# An Antibody Fv against a Ferredoxin Oxidoreductase Subunit

An arginine projected from a short helix of the target, offering both a positive charge and a long aliphatic stem. The target was subunit delta of 2-oxoglutarate ferredoxin oxidoreductase from Acidobacteriota, or possibly one domain of it. All structures and binding effects described here were inferred by computation, not observed.

Target sequence: MTGEDRKINEEALKRRKKPSKVHHRVHVYENLCKGCGICVAVCPTGTLQLVNNKYSVYGVVAKVDAEEYCIGCKTCEMRCPDFAIRIDEEETNE

Starting antibody Fv: VH: QVQLQESGAEVMKPGASVKISCKATGYTYIYNASEWVKQRPGHGLEWIGEIYPPAGITYYNEKFKGKATFTADTSSNTAYMQLSSLTSEDSAVYYCARTDADDTYWGQGTTLTVSS VL: DIELTQSPATLSVTPGDSVSLSCRASQSIHYILHWYQQKSHESPRLLIKYADELESGIPSRFSGSGSGTDFTLSINSVETEDFGMYFCQQSLGLPLTFGGGTKLEIK

The two are predicted to dock like this:
Amino acid sequence: MTGEDRKINEEALKRRKKPSKVHHRVHVYENLCKGCGICVAVCPTGTLQLVNNKYSVYGVVAKVDAEEYCIGCKTCEMRCPDFAIRIDEEETNE
Amino acid sequence: QVQLQESGAEVMKPGASVKISCKATGYTYIYNASEWVKQRPGHGLEWIGEIYPPAGITYYNEKFKGKATFTADTSSNTAYMQLSSLTSEDSAVYYCARTDADDTYWGQGTTLTVSS
Amino acid sequence: DIELTQSPATLSVTPGDSVSLSCRASQSIHYILHWYQQKSHESPRLLIKYADELESGIPSRFSGSGSGTDFTLSINSVETEDFGMYFCQQSLGLPLTFGGGTKLEIK
């Protein structure tokens, strides 16, 4: 993981303002992810991080680090060039 | 201290192309998106699109697809926007911007005048 | 596209007055809304990020509030340097969009 990847991760952590009231499930399909870092950089709530993965083309992949912060905007899903991310909403009516 | 320096004002004829530059100084982090914004009286601020320089990945506002083309030179920390097939509707001030988690930085603006 | 509608279009005040500027989004943008000031012949300047976080170096007379679709920028005791244009901007969805602006002018 490069110094650039670490900086992306640090900036994402700073965006964690408030946990979401509505639960969202975030899925990263690591076998499709090529570690470009765009999803981590664009997530407004800092839900994702880049992590080492020696089977990746770049040696890194995106990973869900703080799912409770996800607001369900799907920006990461829509911006992923590899279609490696999907957001699902879960209801907790109990 | 981060500064974004845009290229100087341009006067162009219809049908020409122009390339506007945005050089970042005092900034070593190059993989934040470079954003491009158009401003005209009566039309407000319009987002043209963005480029992620290390990967070269671009996103364009649908209104500007085919009009604007983004490139970047990571070695000089400079982003570029080319505008093609210029018309009077392209006369505007063009801003570049970069946002990290702490701050947003704006260029000084590039005034483009397209006249016959 | 997420539309941002600002009101009023123009707000004429005397220095020392307190004012509120409105921004309404066409769909929920949660708190992912930012406020900019732009004076004549200058680049936009970030004032408030994420609805209510004051940017470093911005005077405390500026504050923001709201979430979902309705947002407010407040200026307590307007000073002469505050006159100019104010824009809201959302960064939740693509394309990024700006409001049409509110002109704050001297009465």

Numbering is sequential along each chain. Binder residues are labelled heavy or light, and unlabelled residues, such as that arginine, Arg79, belong to the target. Each round modified the incumbent, the best design so far.

## Round 1: heavy p.Glu50Trp + light p.Glu53Asp

Heavy Glu50 in CDR-H2 formed a salt bridge with Arg79, and light Glu53 in CDR-L2 formed one with Lys17. Given these substitutions, the binder was predicted to bind far worse. No reliable pose emerged. Tryptophan could not replace the carboxylate facing Arg79, a plausible cause, although the shorter light-chain acid may have contributed.

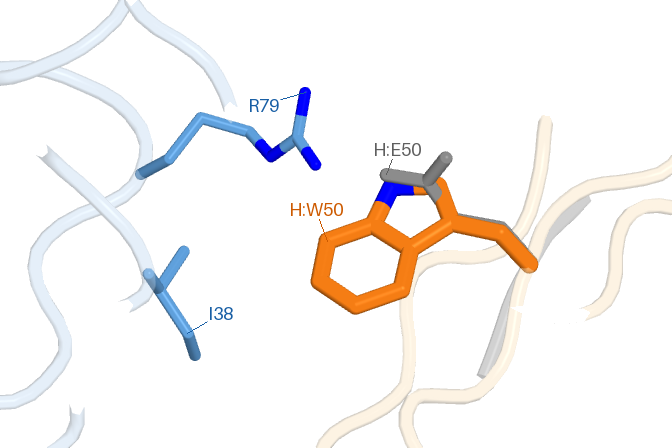
Heavy p.Glu50Trp, overlaid on the earlier pose near Ile38 and Arg79, with the old side chain gray, the new one orange and target residues blue. These views use one predicted model apiece and draw its polar contacts as dashes; the text follows the consensus of the predictions, so the two can differ.

## Round 2: heavy p.Tyr59His + light p.Tyr31Phe + light p.Leu92Phe

Heavy Tyr59 (CDR-H2) lay against Arg79 and hydrogen-bonded to its backbone. Light Tyr31 (CDR-L1) touched Lys17, while light Leu92 (CDR-L3) touched Cys73 and made a backbone hydrogen bond to Thr75. After the substitutions, the modelled hold was looser than the incumbent's. Light Phe31 turned to Thr45 and Ile71. The other new residues kept their packing but lost the hydrogen bonds, perhaps explaining the decline.

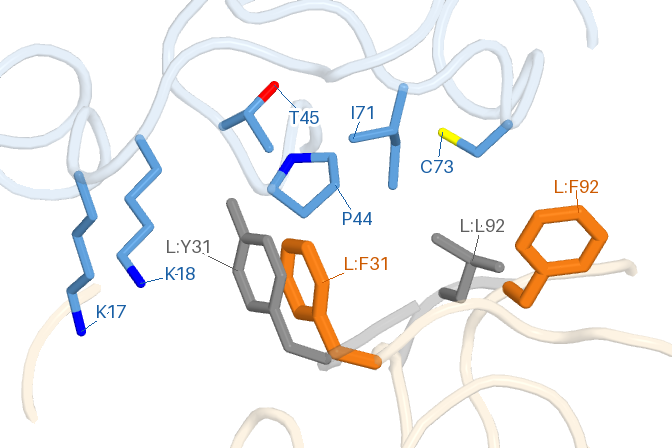
Light p.Leu92Phe + light p.Tyr31Phe, with Lys17, Thr45, Ile71 and Cys73.

## Round 3: heavy p.Asp100Ser + light p.His30Tyr + light p.Tyr31Asn

Heavy Asp100 (CDR-H3) grazed Glu11. In CDR-L1, light His30 rested on Ile71 and light Tyr31 on Lys17. This form had a far weaker predicted grip. Light Tyr30 reached Ile71 and Cys73, but light Asn31 only brushed Pro44, and heavy Ser100 Ala41. The pose shifted, bringing heavy Asp102 near the like-charged Glu11. Losing the ring at light 31 may have removed a support.

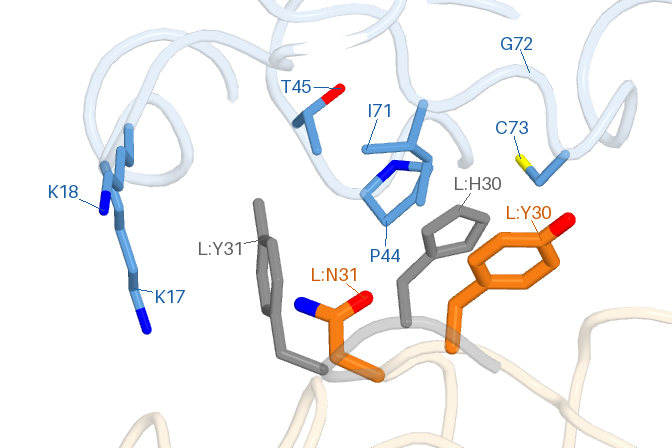
Light p.His30Tyr + light p.Tyr31Asn, with Lys17, Pro44, Ile71 and Cys73.

## Round 4: heavy p.Glu50Leu

Heavy Glu50, the salt-bridge partner of Arg79, was changed alone. With leucine there, binding was expected to be far worse, and again no dependable pose was found. Since both a bulky and a medium-sized nonpolar residue had fared badly, the missing charge was the likeliest explanation.

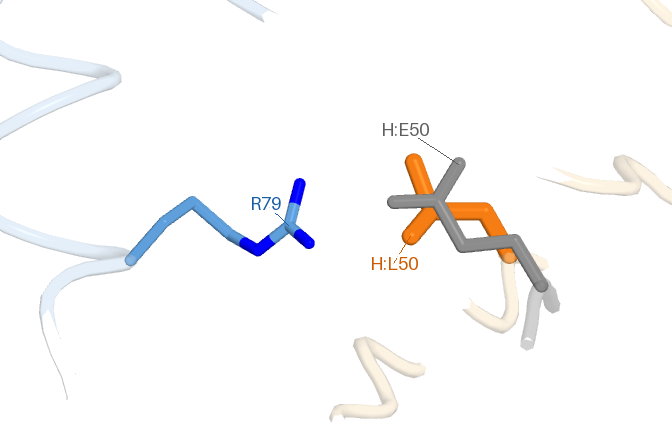
Heavy p.Glu50Leu, with Arg79.

## Round 5: heavy p.Tyr29His + heavy p.Tyr31Arg + heavy p.Asp100Met

In CDR-H1, heavy Tyr29 skimmed Glu4, Lys7 and Ile8, and heavy Tyr31 lay against Glu4 and Lys7. Heavy Asp100 grazed Glu11. Afterwards, the computed hold about matched the incumbent's. Heavy Arg31 paired with Asp5 and hydrogen-bonded to the Gly35 and Cys36 backbone, heavy His29 met Lys7, and heavy Met100 brushed Arg15 and Ala41. The new polar bonds may merely have offset lost aromatic packing.

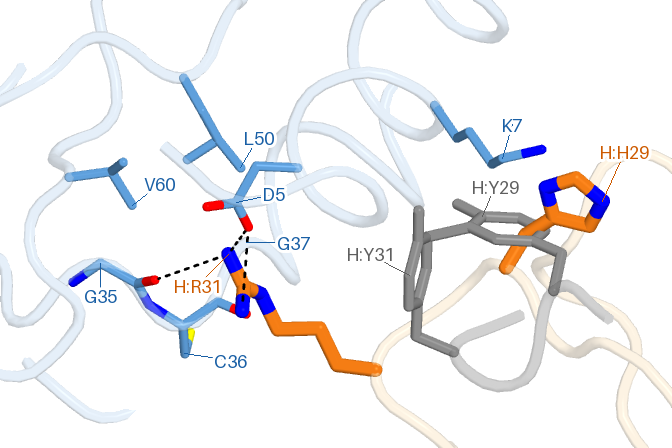
Heavy p.Tyr31Arg + heavy p.Tyr29His, with Asp5, Lys7, Gly35 and Cys36.

## Round 6: heavy p.Tyr52Trp

Heavy Tyr52 (CDR-H2) touched Ile38 and hydrogen-bonded to Arg79. The tryptophan form was predicted to grip far more tightly and became the incumbent. Its indole spread across Ile38, Ala41 and Val42, a nonpolar face of one helix. That coverage apparently outweighed both the lost hydrogen bond and a change at heavy Asp102, which gave up a salt bridge with Lys14 and approached Glu11.

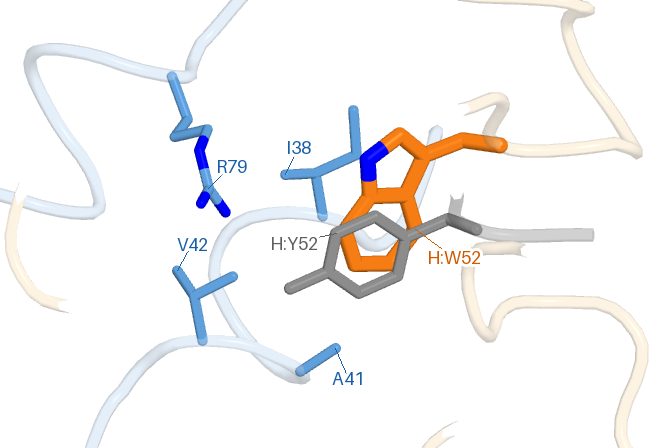
Heavy p.Tyr52Trp, with Ile38, Ala41, Val42 and Arg79.

## Round 7: heavy p.Tyr31Asp + heavy p.Pro54Phe

Heavy Tyr31 now only grazed Cys36, and heavy Pro54 (CDR-H2) Tyr58. Given this pair, the binder was expected to bind worse. Heavy Asp31 brushed Glu4, and heavy Phe54 found no lasting partner. An acid beside an acid may have been unfavorable, as may the loss of proline's rigidity.

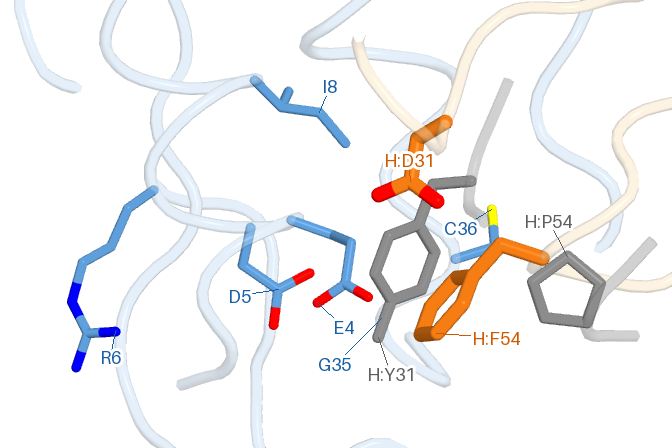
Heavy p.Tyr31Asp + heavy p.Pro54Phe, with Glu4, Asp5 and Cys36.

## Round 8: heavy p.Asp102Tyr + light p.Tyr50Asn

Heavy Asp102 (CDR-H3) sat near Glu11, and light Tyr50 (CDR-L2) rested on Pro44. After the exchange, the modelled hold was about as tight as the incumbent's. Heavy Tyr102 skimmed Lys7 and Glu11, while light Asn50 had no stable contact. Relief of repulsion and loss of packing possibly cancelled.

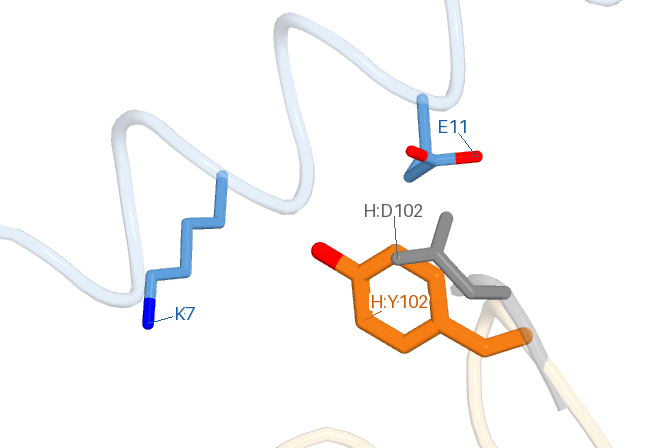
Heavy p.Asp102Tyr, with Lys7 and Glu11.

## Round 9: heavy p.Ala55Val + light p.Leu94Asp

Heavy Ala55 (CDR-H2) touched Tyr58, and light Leu94 (CDR-L3) lay along Arg79. This form gripped less tightly in the prediction. Heavy Val55 kept Tyr58, light Asp94 formed a salt bridge with Arg79, and heavy Asp102 regained Lys14. However, light His30 and light Ile32 left Cys73, and heavy Asp100 neared Glu11. The added salt bridges apparently did not repay those changes.

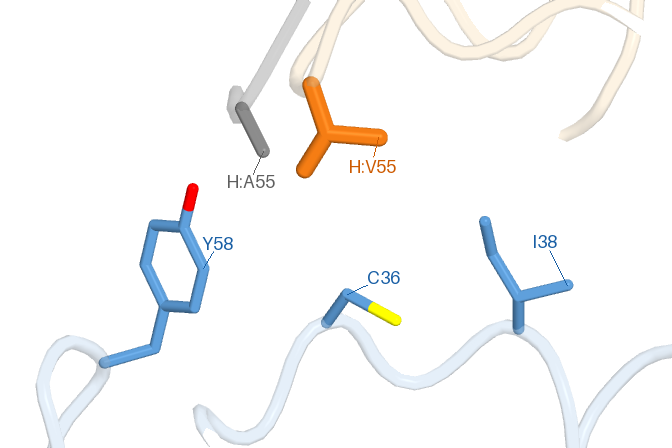
Heavy p.Ala55Val, with Cys36, Ile38 and Tyr58.

## Round 10: light p.Ile32Phe + light p.Glu53Trp

Light Ile32 (CDR-L1) contacted Pro44 and Cys73, while light Glu53 had no persistent partner at this stage. With both substitutions, predicted binding was far worse. Light Trp53 reached Lys14 and Arg15, and light Phe32 kept Pro44 but traded Cys73 for Ile71. Light His30 also lost Cys73, suggesting that the larger ring might have pushed the loop away.

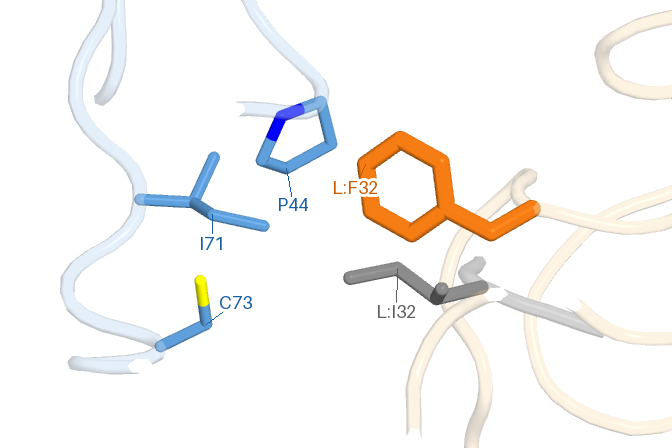
Light p.Ile32Phe, with Pro44, Ile71 and Cys73.

## Round 11: heavy p.Asp100Asn + light p.His30Tyr + light p.Tyr31Phe

Heavy Asp100 had no stable contact, light His30 touched Ile71 and Cys73, and light Tyr31 touched Ile71. After these substitutions, the computed hold was tighter, and all were carried forward. Light Tyr30 kept the same partners, light Phe31 covered Pro44, Thr45 and Ile71, and heavy Tyr29 gained Glu4. Heavy Asn100 remained unengaged but removed a charge near Glu11.

Broader nonpolar packing plausibly helped. Yet each light-chain substitution had already appeared in a losing combination, so neither could be credited alone.

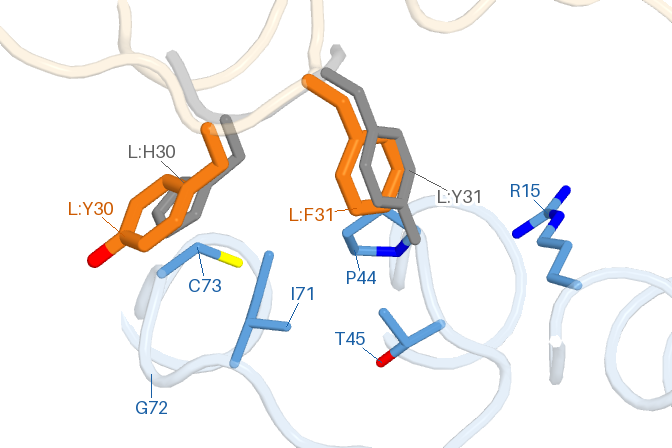
Light p.Tyr31Phe + light p.His30Tyr, with Pro44, Thr45, Ile71 and Cys73.

## Round 12: heavy p.Thr28Gln + heavy p.Tyr29Phe + heavy p.Ala101Thr

Heavy Thr28 (CDR-H1) grazed Glu4. Heavy Tyr29 lay on Glu4, Lys7 and Ile8, hydrogen-bonding to the Ile8 backbone, and heavy Ala101 (CDR-H3) touched Glu11. This form's predicted grip was essentially unchanged. Heavy Phe29 kept the packing without the bond, suggesting that the hydroxyl mattered little. Heavy Gln28 and heavy Thr101 only brushed Glu4 and Glu11, respectively.

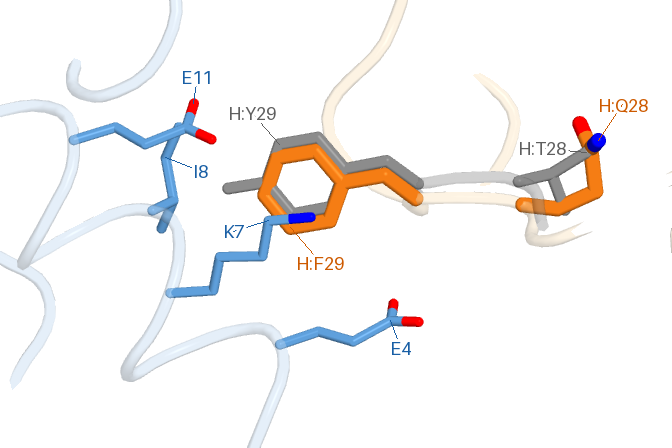
Heavy p.Tyr29Phe + heavy p.Thr28Gln, with Glu4, Lys7, Ile8 and Glu11.

## Round 13: heavy p.Ile30Lys + light p.Leu92Ile

Heavy Ile30 (CDR-H1) touched Glu4 and bonded to it through the backbone. Light Leu92 met Cys73 and made its backbone bond to Thr75. Given this pair, the binder was expected to bind better, and it became the incumbent. Those contacts persisted, and heavy Lys30 added a salt bridge with Asp5. Heavy Asn100 settled on Ala41, while heavy Ala101 gained Arg15 and a backbone-to-backbone bond with Ala41. Charge pairing and a better-seated CDR-H3 could both have contributed.

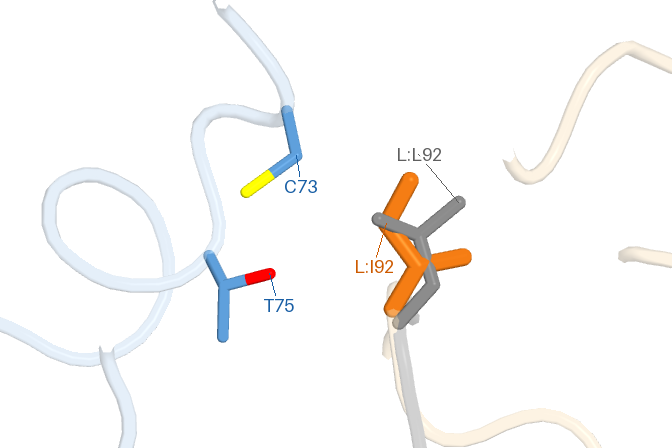
Light p.Leu92Ile, with Cys73 and Thr75.

## Round 14: heavy p.Trp52Phe + heavy p.Ala55Val + light p.Ile92Lys

Heavy Trp52 covered Ile38, Ala41 and Val42, heavy Ala55 touched Tyr58, and light Ile92 engaged Cys73 and Thr75. Afterwards, the modelled hold was looser than the incumbent's. Light Lys92 kept its contacts and heavy Val55 added Cys36, but heavy Phe52 reached only Ile38. CDR-H3 also lost contacts with Ala41 and Val42, consistent with a ring too small for this patch.

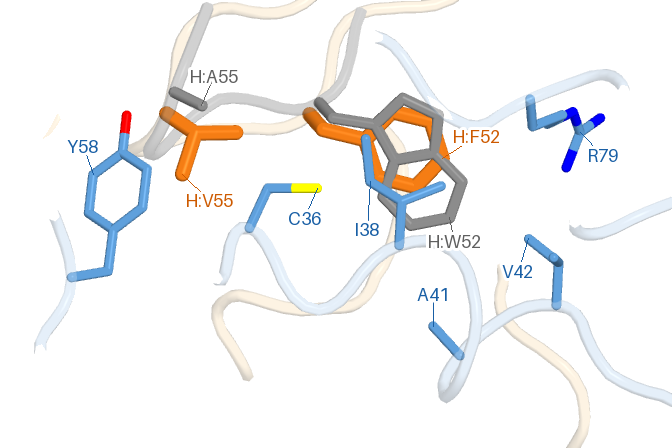
Heavy p.Trp52Phe + heavy p.Ala55Val, with Ile38, Ala41, Val42 and Tyr58.

## Round 15: heavy p.Thr28Ser + heavy p.Tyr31Glu + light p.Tyr50Arg

Heavy Thr28 grazed Glu4, and light Tyr50 rested on Pro44. Heavy Tyr31 by now nestled among Glu4, Asp5, Ile8, Gly37 and Leu50, hydrogen-bonding to Asp5. This form had a far weaker computed grip. Heavy Ser28 still grazed Glu4, but heavy Glu31 retained only Ile8, heavy Tyr29 lost Glu4 and Ile8, and light Arg50 approached Arg15. Both new charges probably clashed with like-charged surroundings.

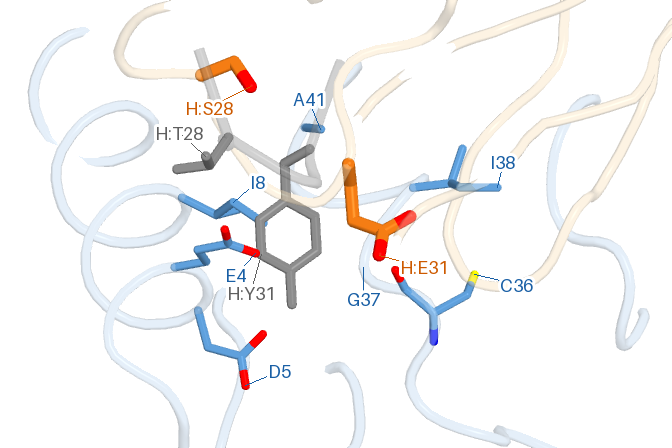
Heavy p.Tyr31Glu + heavy p.Thr28Ser, with Glu4, Asp5, Ile8 and Gly37.

## Round 16: heavy p.Ile57Ser + heavy p.Asn100Val + light p.Leu94Asp

Heavy Ile57 (CDR-H2) contacted Cys36, Ile38 and Pro81, heavy Asn100 touched Ala41, and light Leu94 lay on Met78 and Arg79. With these substitutions, binding was expected to be far worse. Heavy Ser57 merely brushed Ile38 and Pro81, heavy Val100 disengaged, and light Asp94 only grazed Arg79. Heavy Tyr29 again lost Glu4 and Ile8. Stripping nonpolar packing from around Arg79 probably loosened the wider interface.

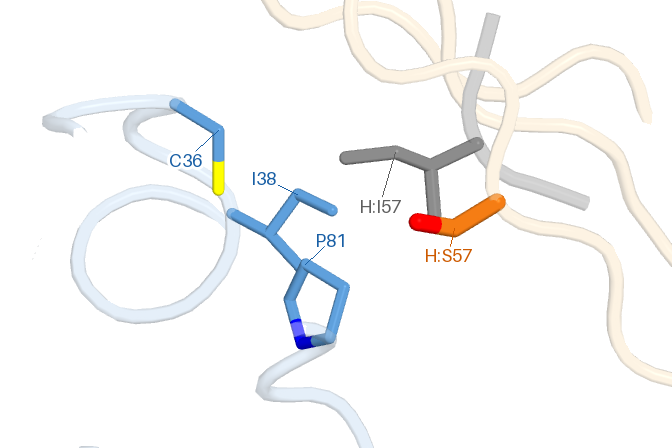
Heavy p.Ile57Ser, with Cys36, Ile38 and Pro81.

## Round 17: heavy p.Tyr29Ser + heavy p.Tyr59Phe

Heavy Tyr29 lay on Glu4, Lys7 and Ile8, and heavy Tyr59 on Arg79, each also bonding to the target backbone. After the substitutions, the predicted hold about equalled the incumbent's. Heavy Ser29 kept only Glu4, which heavy Lys30 no longer leaned on, and heavy Phe59 stayed against Arg79. Both hydrogen bonds vanished, and the contacts did not explain why so little changed.

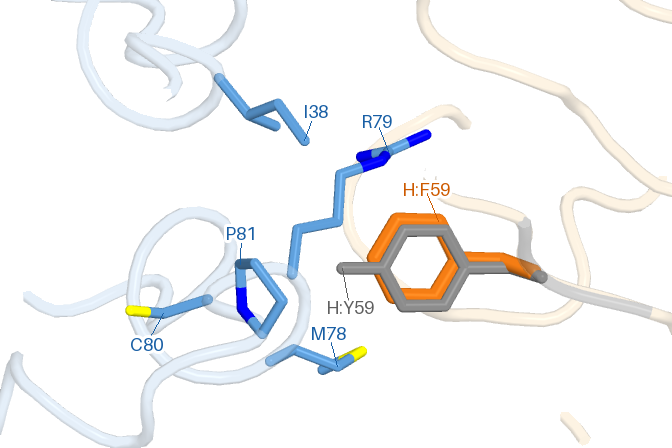
Heavy p.Tyr59Phe, with Met78, Arg79 and Pro81.

## Round 18: heavy p.Trp52Tyr + heavy p.Ala55Ser + light p.Ile92Leu

Heavy Trp52 spanned Ile38, Ala41 and Val42, heavy Ala55 touched Tyr58, and light Ile92 engaged Cys73 and Thr75. This form was modelled to grip less tightly. Heavy Ser55 kept Tyr58, but heavy Tyr52 reached only Ile38. The backbone bond of light Leu92 moved to Arg79, and CDR-H1 lost contacts with Glu4 and Ile8. As in round 14, the smaller ring was a likely contributor.

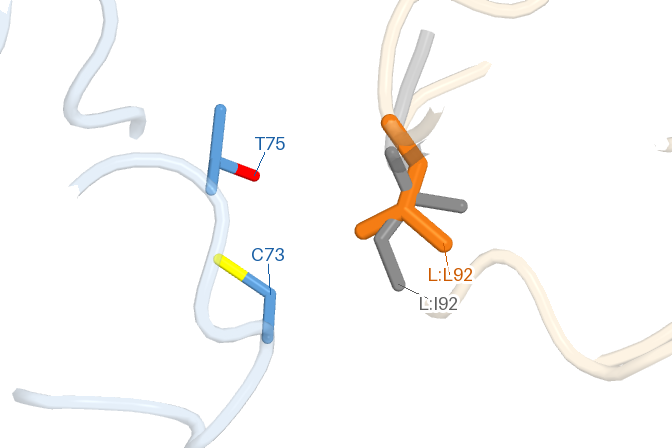
Light p.Ile92Leu, with Cys73 and Thr75.

## The resulting design

The round 13 design was the best overall, with a confidently modelled interface and far better predicted binding than the start. It carried heavy p.Ile30Lys + p.Tyr52Trp + p.Asp100Asn and light p.His30Tyr + p.Tyr31Phe + p.Leu92Ile.

Final antibody Fv: VH: QVQLQESGAEVMKPGASVKISCKATGYTYKYNASEWVKQRPGHGLEWIGEIWPPAGITYYNEKFKGKATFTADTSSNTAYMQLSSLTSEDSAVYYCARTNADDTYWGQGTTLTVSS VL: DIELTQSPATLSVTPGDSVSLSCRASQSIYFILHWYQQKSHESPRLLIKYADELESGIPSRFSGSGSGTDFTLSINSVETEDFGMYFCQQSIGLPLTFGGGTKLEIK

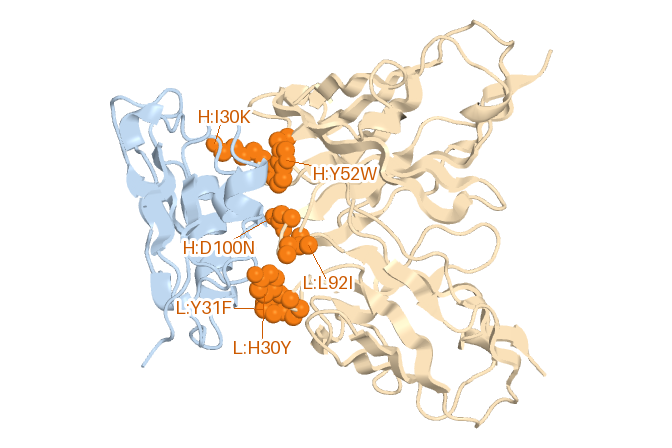
The whole final complex, with the target pale blue, the binder pale orange and side chains differing from the start as orange spheres.

## What the target wanted from a binder

The predictions most clearly favored glutamate at heavy 50, paired with Arg79, and tryptophan at heavy 52, covering Ile38, Ala41 and Val42. Only these positions were tested alone.

Combined substitutions suggested the rest. Nonpolar side chains at heavy 57 and light 94 suited the surroundings of Arg79, with a ring at heavy 59 and alanine at heavy 55. The surface from Pro44 to Ile71 and Cys73 favored aromatics at light 30 and 31 and aliphatic residues at light 32 and 92. The acidic Glu4 and Asp5 suited lysine at heavy 30 and tyrosine at heavy 31, while heavy 28 and 29 seemed tolerant.

The predictions discouraged nonpolar residues at heavy 50, smaller rings at heavy 52 and, less directly, acids at heavy 31 or light 94, arginine at light 50 and extra bulk at light 32. New salt bridges alone did not guarantee a predicted gain, and they accompanied one only when the existing packing survived.